# Designing an antibody Fv against CheY

The target is the bacterial chemotaxis protein CheY: MPATQVLVVDDVRSERLLLRHALVDVEPAVEIVEADGHEGALAAYRRRPADVVFLDVVLRAATGLRTLEELLAFDPRAFVVMVSHHSTREHVLQALRLGARDFVVKPFSLQKLADILARAAHERRALTPLSP

The starting Fv, numbered sequentially along each chain: VH: EVQLVQSGAEVKKPGESLKISCQAFGYVSDFPEVEWIRQMPGQGLEWIGLIFPGTGFPNYNENFKGQATLSADKSSSTAYLQWSSLKASDTAMYFCARLGLPPDDGELQTYWGQGTMVTVSS VL: DVVMTQTPLSLPVTPGEPASISCTSGQSLLDDDGGSDVHWYLQKPGQSPKLLIYKASNRASGVPDRFSGSGSGTDFTLKISRVEAEDVGVYFCSQGFAFPVTFGQGTKLEIK

All structures and binding effects described here come from computation, not from measurement.

## Light CDR3 and the heavy loops along the target helix

The first step combines heavy E35H with light F97W+F99Y. Per the model, this probably impairs recognition of CheY severely. Beforehand, heavy E35 forms a salt bridge with target R89, light F97 rests on target T88, and light F99 covers target R89, V92 and L93. The variant has no reliable placement, but losing an acid while enlarging both rings plausibly spoils this patch. The starting design remains the current lead.

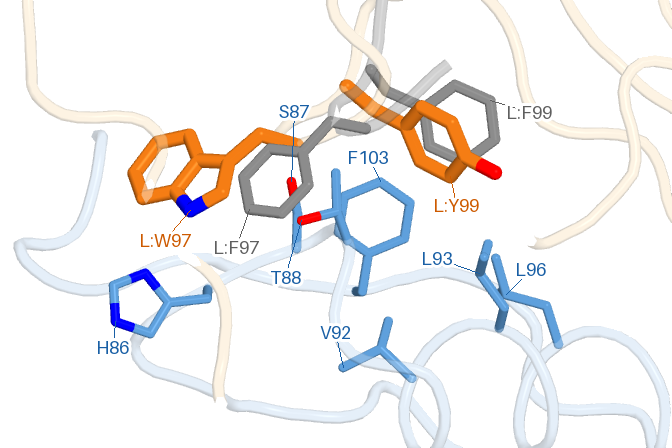
Light F97W+F99Y near target T88, V92 and L93, with old side chains gray, new ones orange and target residues blue. Here and below, any dashes link polar atoms that lie close in one sampled model; the discussion ignores those that don't recur across predictions.

With heavy P32S+F52R and light F99Y, predicted association deteriorates sharply. Heavy P32 has no lasting contact, whereas heavy F52 lies against target L93, L96 and R97. No trustworthy complex emerges. Arginine may suit those leucines and the neighboring positive charge poorly, though the hydroxyl of light Y99 is also suspect.

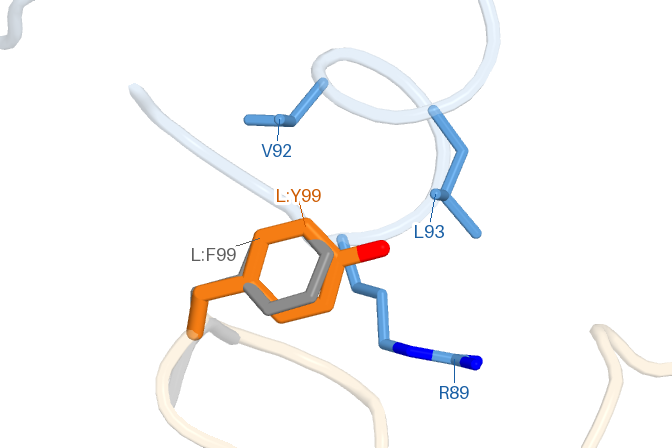
Light F99Y, overlaid on the earlier pose, beside target R89, V92 and L93.

In silico, the affinity of the heavy N59T and light F97Y+F99E variant falls far below that of the current lead. Heavy N59 only grazes target L96 and D102. The new contacts are uncertain, but although glutamate at light 99 might attract target R89, it is a poor partner for nonpolar target V92 and L93.

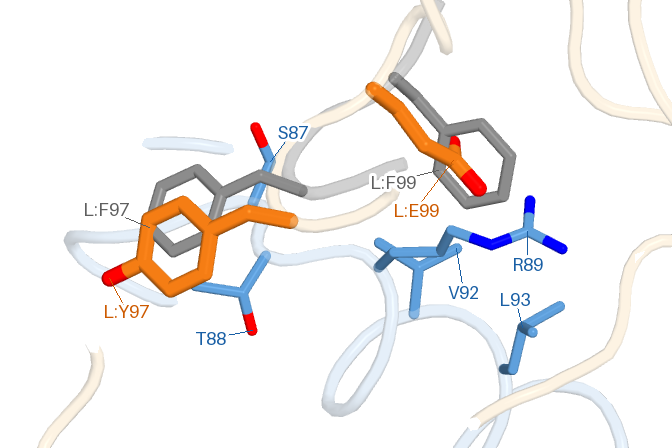
Light F97Y+F99E with target T88, R89, V92 and L93.

For heavy F57L+L99Q and light F97Y, the model reports greatly impaired binding. Originally, heavy F57 spans target L96, R101 and D102, and heavy L99 brushes target R89. Removing the broad ring may cost packing, but the variant cannot be positioned reliably enough to check.

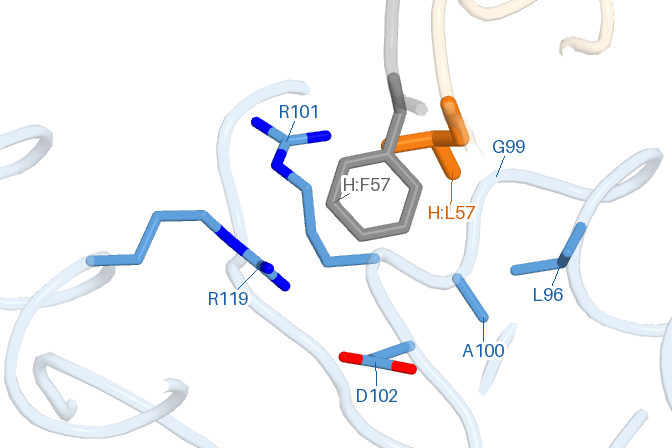
Heavy F57L, overlaid on the earlier pose, near target L96, R101 and D102.

## Around target R89 and R97

Carrying heavy P32T+E33R+R98T, the binder is predicted to bind far worse than the current lead. Removing heavy R98 should relieve repulsion from target R97, but heavy E33R turns that same residue's salt-bridge partner into a positive charge. The reversal probably outweighs the relief, although the bound geometry is unresolved.

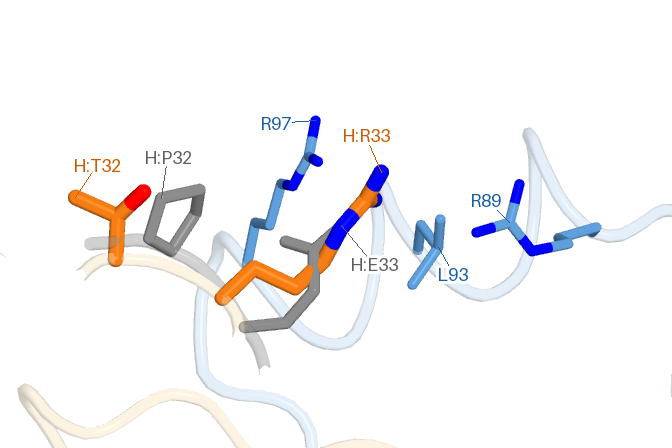
Heavy P32T+E33R, overlaid on the earlier pose, with target R89, L93 and R97.

Per the model, heavy P32S+L99E with light G96I probably impairs recognition. Heavy E99 turns a glancing contact with target R89 into a salt bridge, and heavy E33 also pairs with that arginine. Heavy S32 makes no lasting contact, light I96 hardly reaches target R89, and light V101 loses its packing there. Perhaps the new charge pairs fail to repay the lost packing and the cost of stripping water from an acid.

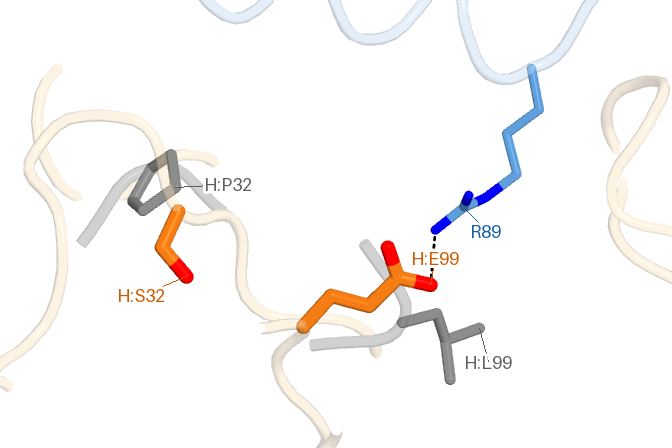
Heavy P32S+L99E and target R89, with the old binder overlaid on the new pose.

With heavy L50Y+F57Q and light V101R, modelled association seems to deteriorate greatly. In the current lead, heavy L50 skims target L93, heavy F57 covers target L96, and light V101 sits against target R89. The variant finds no convincing pose. Crowding, loss of the heavy 57 ring and repulsion between arginines are all possible causes.

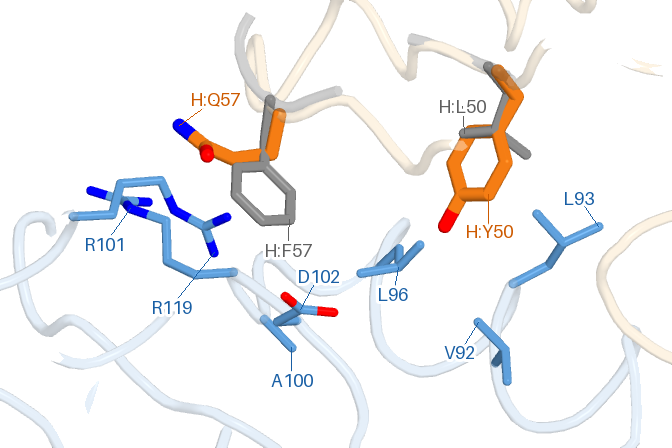
Heavy L50Y+F57Q, overlaid on the earlier pose, near target L93, L96 and R101.

The model's verdict on heavy P32D with light G96E+F99G is an affinity far below the current lead's. The acids replace residues with little or no target contact, while glycine removes the ring covering target R89, V92 and L93. The new arrangement is uncertain, but negative charge apparently cannot stand in for that packing.

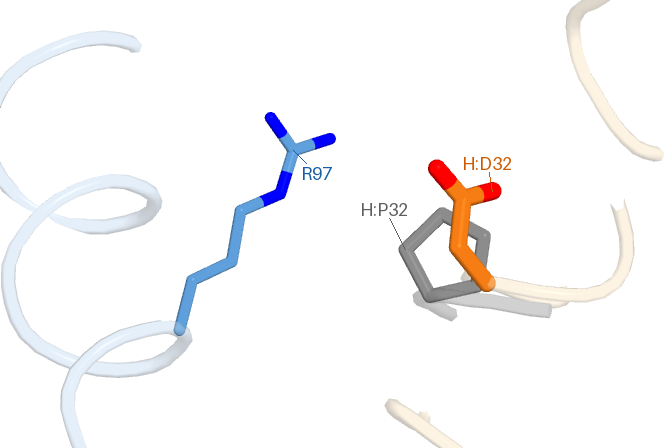
Heavy P32D, overlaid on the earlier pose, with target R97.

## Heavy CDR2 and the CDR3 loops

For heavy P32Q+F52Y and light F97R, the prediction is severely impaired binding. Heavy Y52 keeps the ring that meets target L93, L96 and R97. Light R97, however, brings positive charge to a position whose backbone hydrogen-bonds to target R89. Repulsion is a reasonable guess, with no dependable structure to support it.

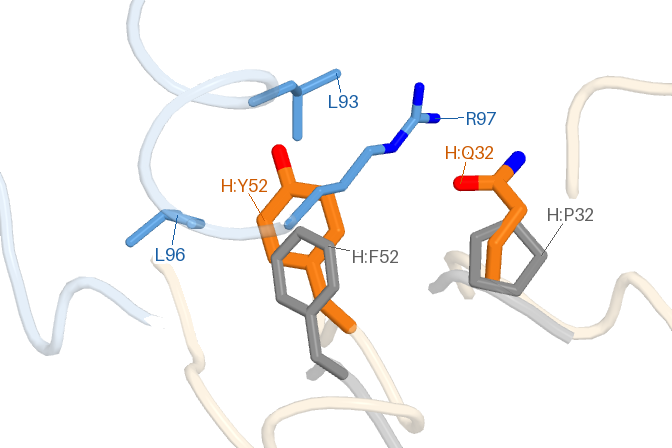
Heavy P32Q+F52Y, overlaid on the earlier pose, beside target L93, L96 and R97.

Carrying heavy G54R+F57Y and light A98L, the binder improves in predicted binding. Where glycine made no lasting contact, heavy R54 hydrogen-bonds to the backbone of target R97. Heavy Y57 gives up packing on target L96 and D102 but stays against target R101 and adds a hydrogen bond to it. Light L98 reaches target T88, whereas alanine only grazed target S87 and R89. Longer reach may help at any of these positions, and all three substitutions enter the current lead.

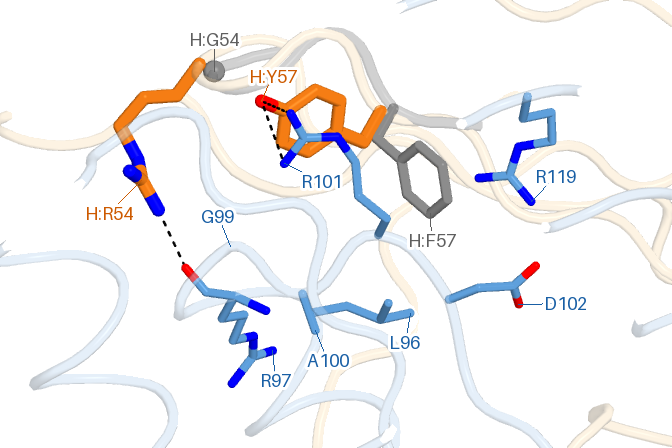
Heavy G54R+F57Y with target L96, R97, R101 and D102.

Per the model, heavy Y57W+L99A+L101V probably weakens recognition. Heavy W57 lies on target L96 and D102 but lacks tyrosine's hydrogen bond to target R101. Heavy A99 loses a faint contact with target R89, and heavy V101 loses leucine's packing on target R89, E90 and L93. The backbone bond from heavy G100 to target R89 also goes, suggesting that heavy CDR3 has loosened its hold.

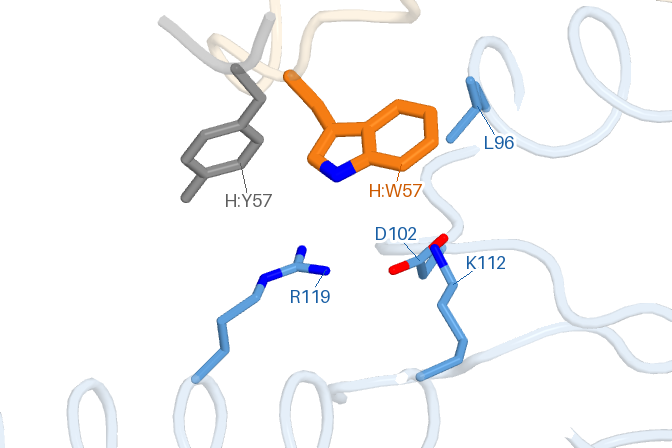
Heavy Y57W near target L96 and D102, with the old binder overlaid on the new pose.

With heavy R54K+L101V and light F97A, predicted association seems to hold. Heavy K54 drops the bond to target R97, heavy V101 touches only target E90, and light 97 and 98 both stop packing against target T88. Light A97 still bonds backbone to backbone with target R89, so the main chain may matter more than the ring there. The contacts do not explain why these losses cost so little, and the current lead stays.

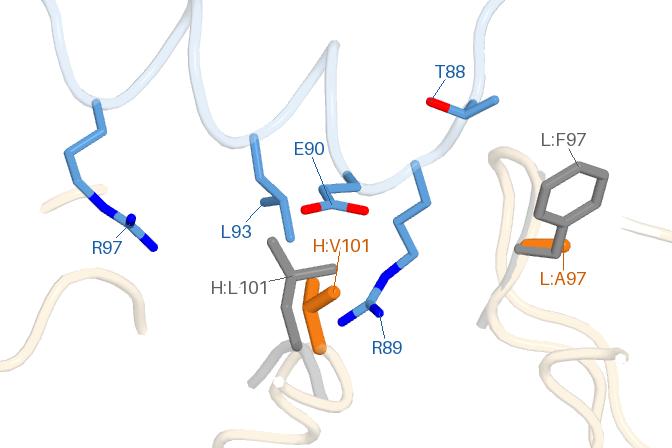
Heavy L101V and light F97A with target T88, R89, E90 and L93.

In silico, heavy R98P with light L98I+F99L lowers affinity steeply. Light L99 keeps phenylalanine's contacts with target S87, R89 and V92, while light I98 retains only a faint touch on target T88. Proline removes the charge near target R97, and heavy L99 gains packing on target L93. However, heavy G100 loses its bond to target R89, and heavy L101 leaves target E90 and L93. Proline may be distorting heavy CDR3, though its effect is not isolated.

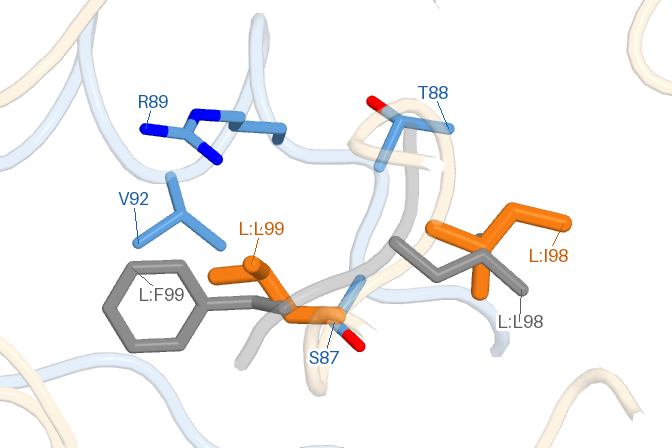
Light L98I+F99L with target S87, T88, R89 and V92.

## Light CDR1 and the rim of the interface

For heavy F52Y with light D37M+G96A, the model reports improved binding, and this variant becomes the current lead. Heavy Y52 rests on target L96 and R97 as phenylalanine did. Light A96 firms up a marginal contact with target R89, while light V101 withdraws from it. Light M37 just reaches target E90, where removing an aspartate may ease repulsion. Elsewhere, heavy E33 gains packing on target L93, and heavy Y57 on target V92 and L96. Better coverage of the helix is a likely explanation, but no single substitution can claim it.

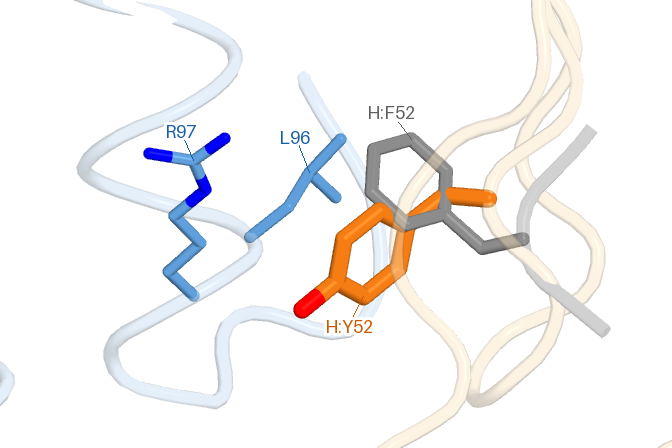
Heavy F52Y beside target L96 and R97, with the old binder overlaid on the new pose.

Carrying heavy T55N and light G35D+F97L, the binder is expected to bind less well than the current lead. Heavy N55 keeps threonine's contact with target R101 and bonds to the backbone of target A100. Light D35 stays unengaged, although light D32 gains a hydrogen bond to target H91. Meanwhile, light 97 stops packing on target T88, light A96 on target R89, and heavy Y57 on target V92. The added hydrogen bonds apparently do not offset these combined losses.

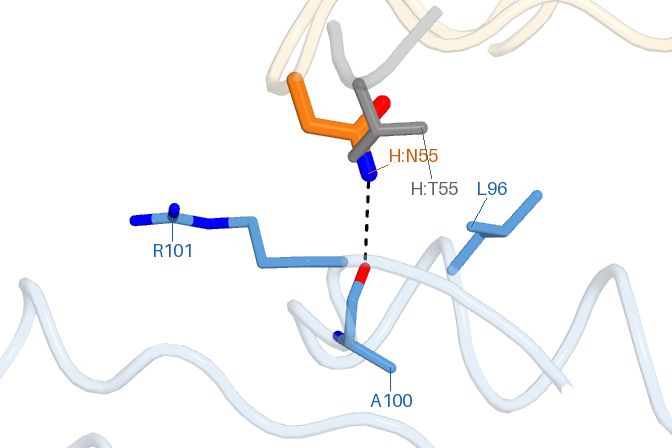
Heavy T55N with target L96, A100 and R101.

Per the model, heavy D30T+L101K with light D31N probably impairs recognition. Neither aspartate has a stable contact, and of their replacements only light N31 brushes the target, at E90. Heavy K101 preserves leucine's packing on target E90 and L93 and adds target Q94, but places its charge near target R97. That repulsion, together with the removal of two acids, plausibly disfavors this arginine-rich surface.

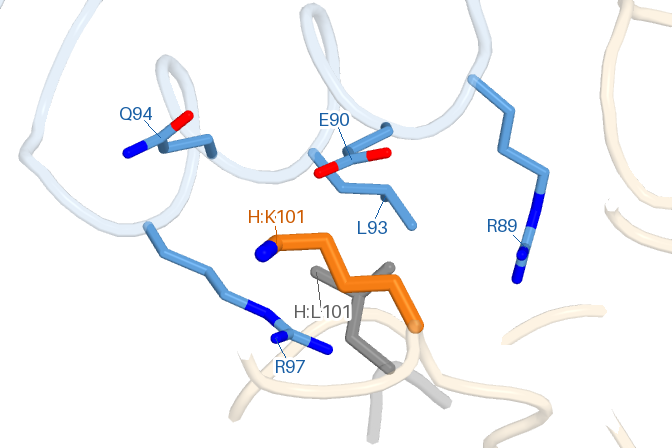
Heavy L101K with target E90, L93, Q94 and R97.

## The whole interface

The best design carries heavy F52Y+G54R+F57Y and light D37M+G96A+A98L. It is predicted to bind far better than the start, with moderate confidence in the modelled interface.

Its sequence: VH: EVQLVQSGAEVKKPGESLKISCQAFGYVSDFPEVEWIRQMPGQGLEWIGLIYPRTGYPNYNENFKGQATLSADKSSSTAYLQWSSLKASDTAMYFCARLGLPPDDGELQTYWGQGTMVTVSS VL: DVVMTQTPLSLPVTPGEPASISCTSGQSLLDDDGGSMVHWYLQKPGQSPKLLIYKASNRASGVPDRFSGSGSGTDFTLKISRVEAEDVGVYFCSQAFLFPVTFGQGTKLEIK

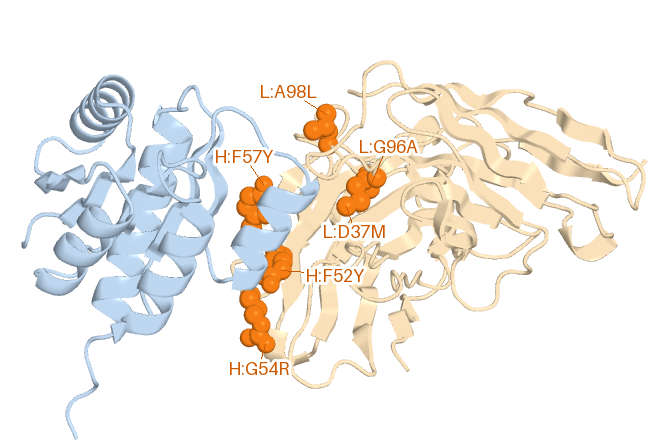
The final complex, with CheY pale blue, the binder pale orange and side chains that differ from the start as orange spheres.

The predictions favor a binder that pairs CheY's arginines with acids and covers the nonpolar helix face between them. Heavy E35 serves target R89, and heavy E33 serves target R97. Tyrosines at heavy 52 and 57, phenylalanine at light 99 and leucine at heavy 101 together cover target V92, L93 and L96. Small light A96 fits against target R89, light L98 against target T88, and heavy T55 against target R101. The backbones of heavy G100 and light 97 also hold target R89, whereas the light 97 ring and the heavy 54 arginine appear replaceable.

Because the substitutions come in groups, single-position rules remain inferences. Within that limit, the predictions favor avoiding positive side chains beside the charged groups of target R89 and R97, proline at the base of heavy CDR3, replacement of light F99, and extra polar bonds bought at the expense of packing.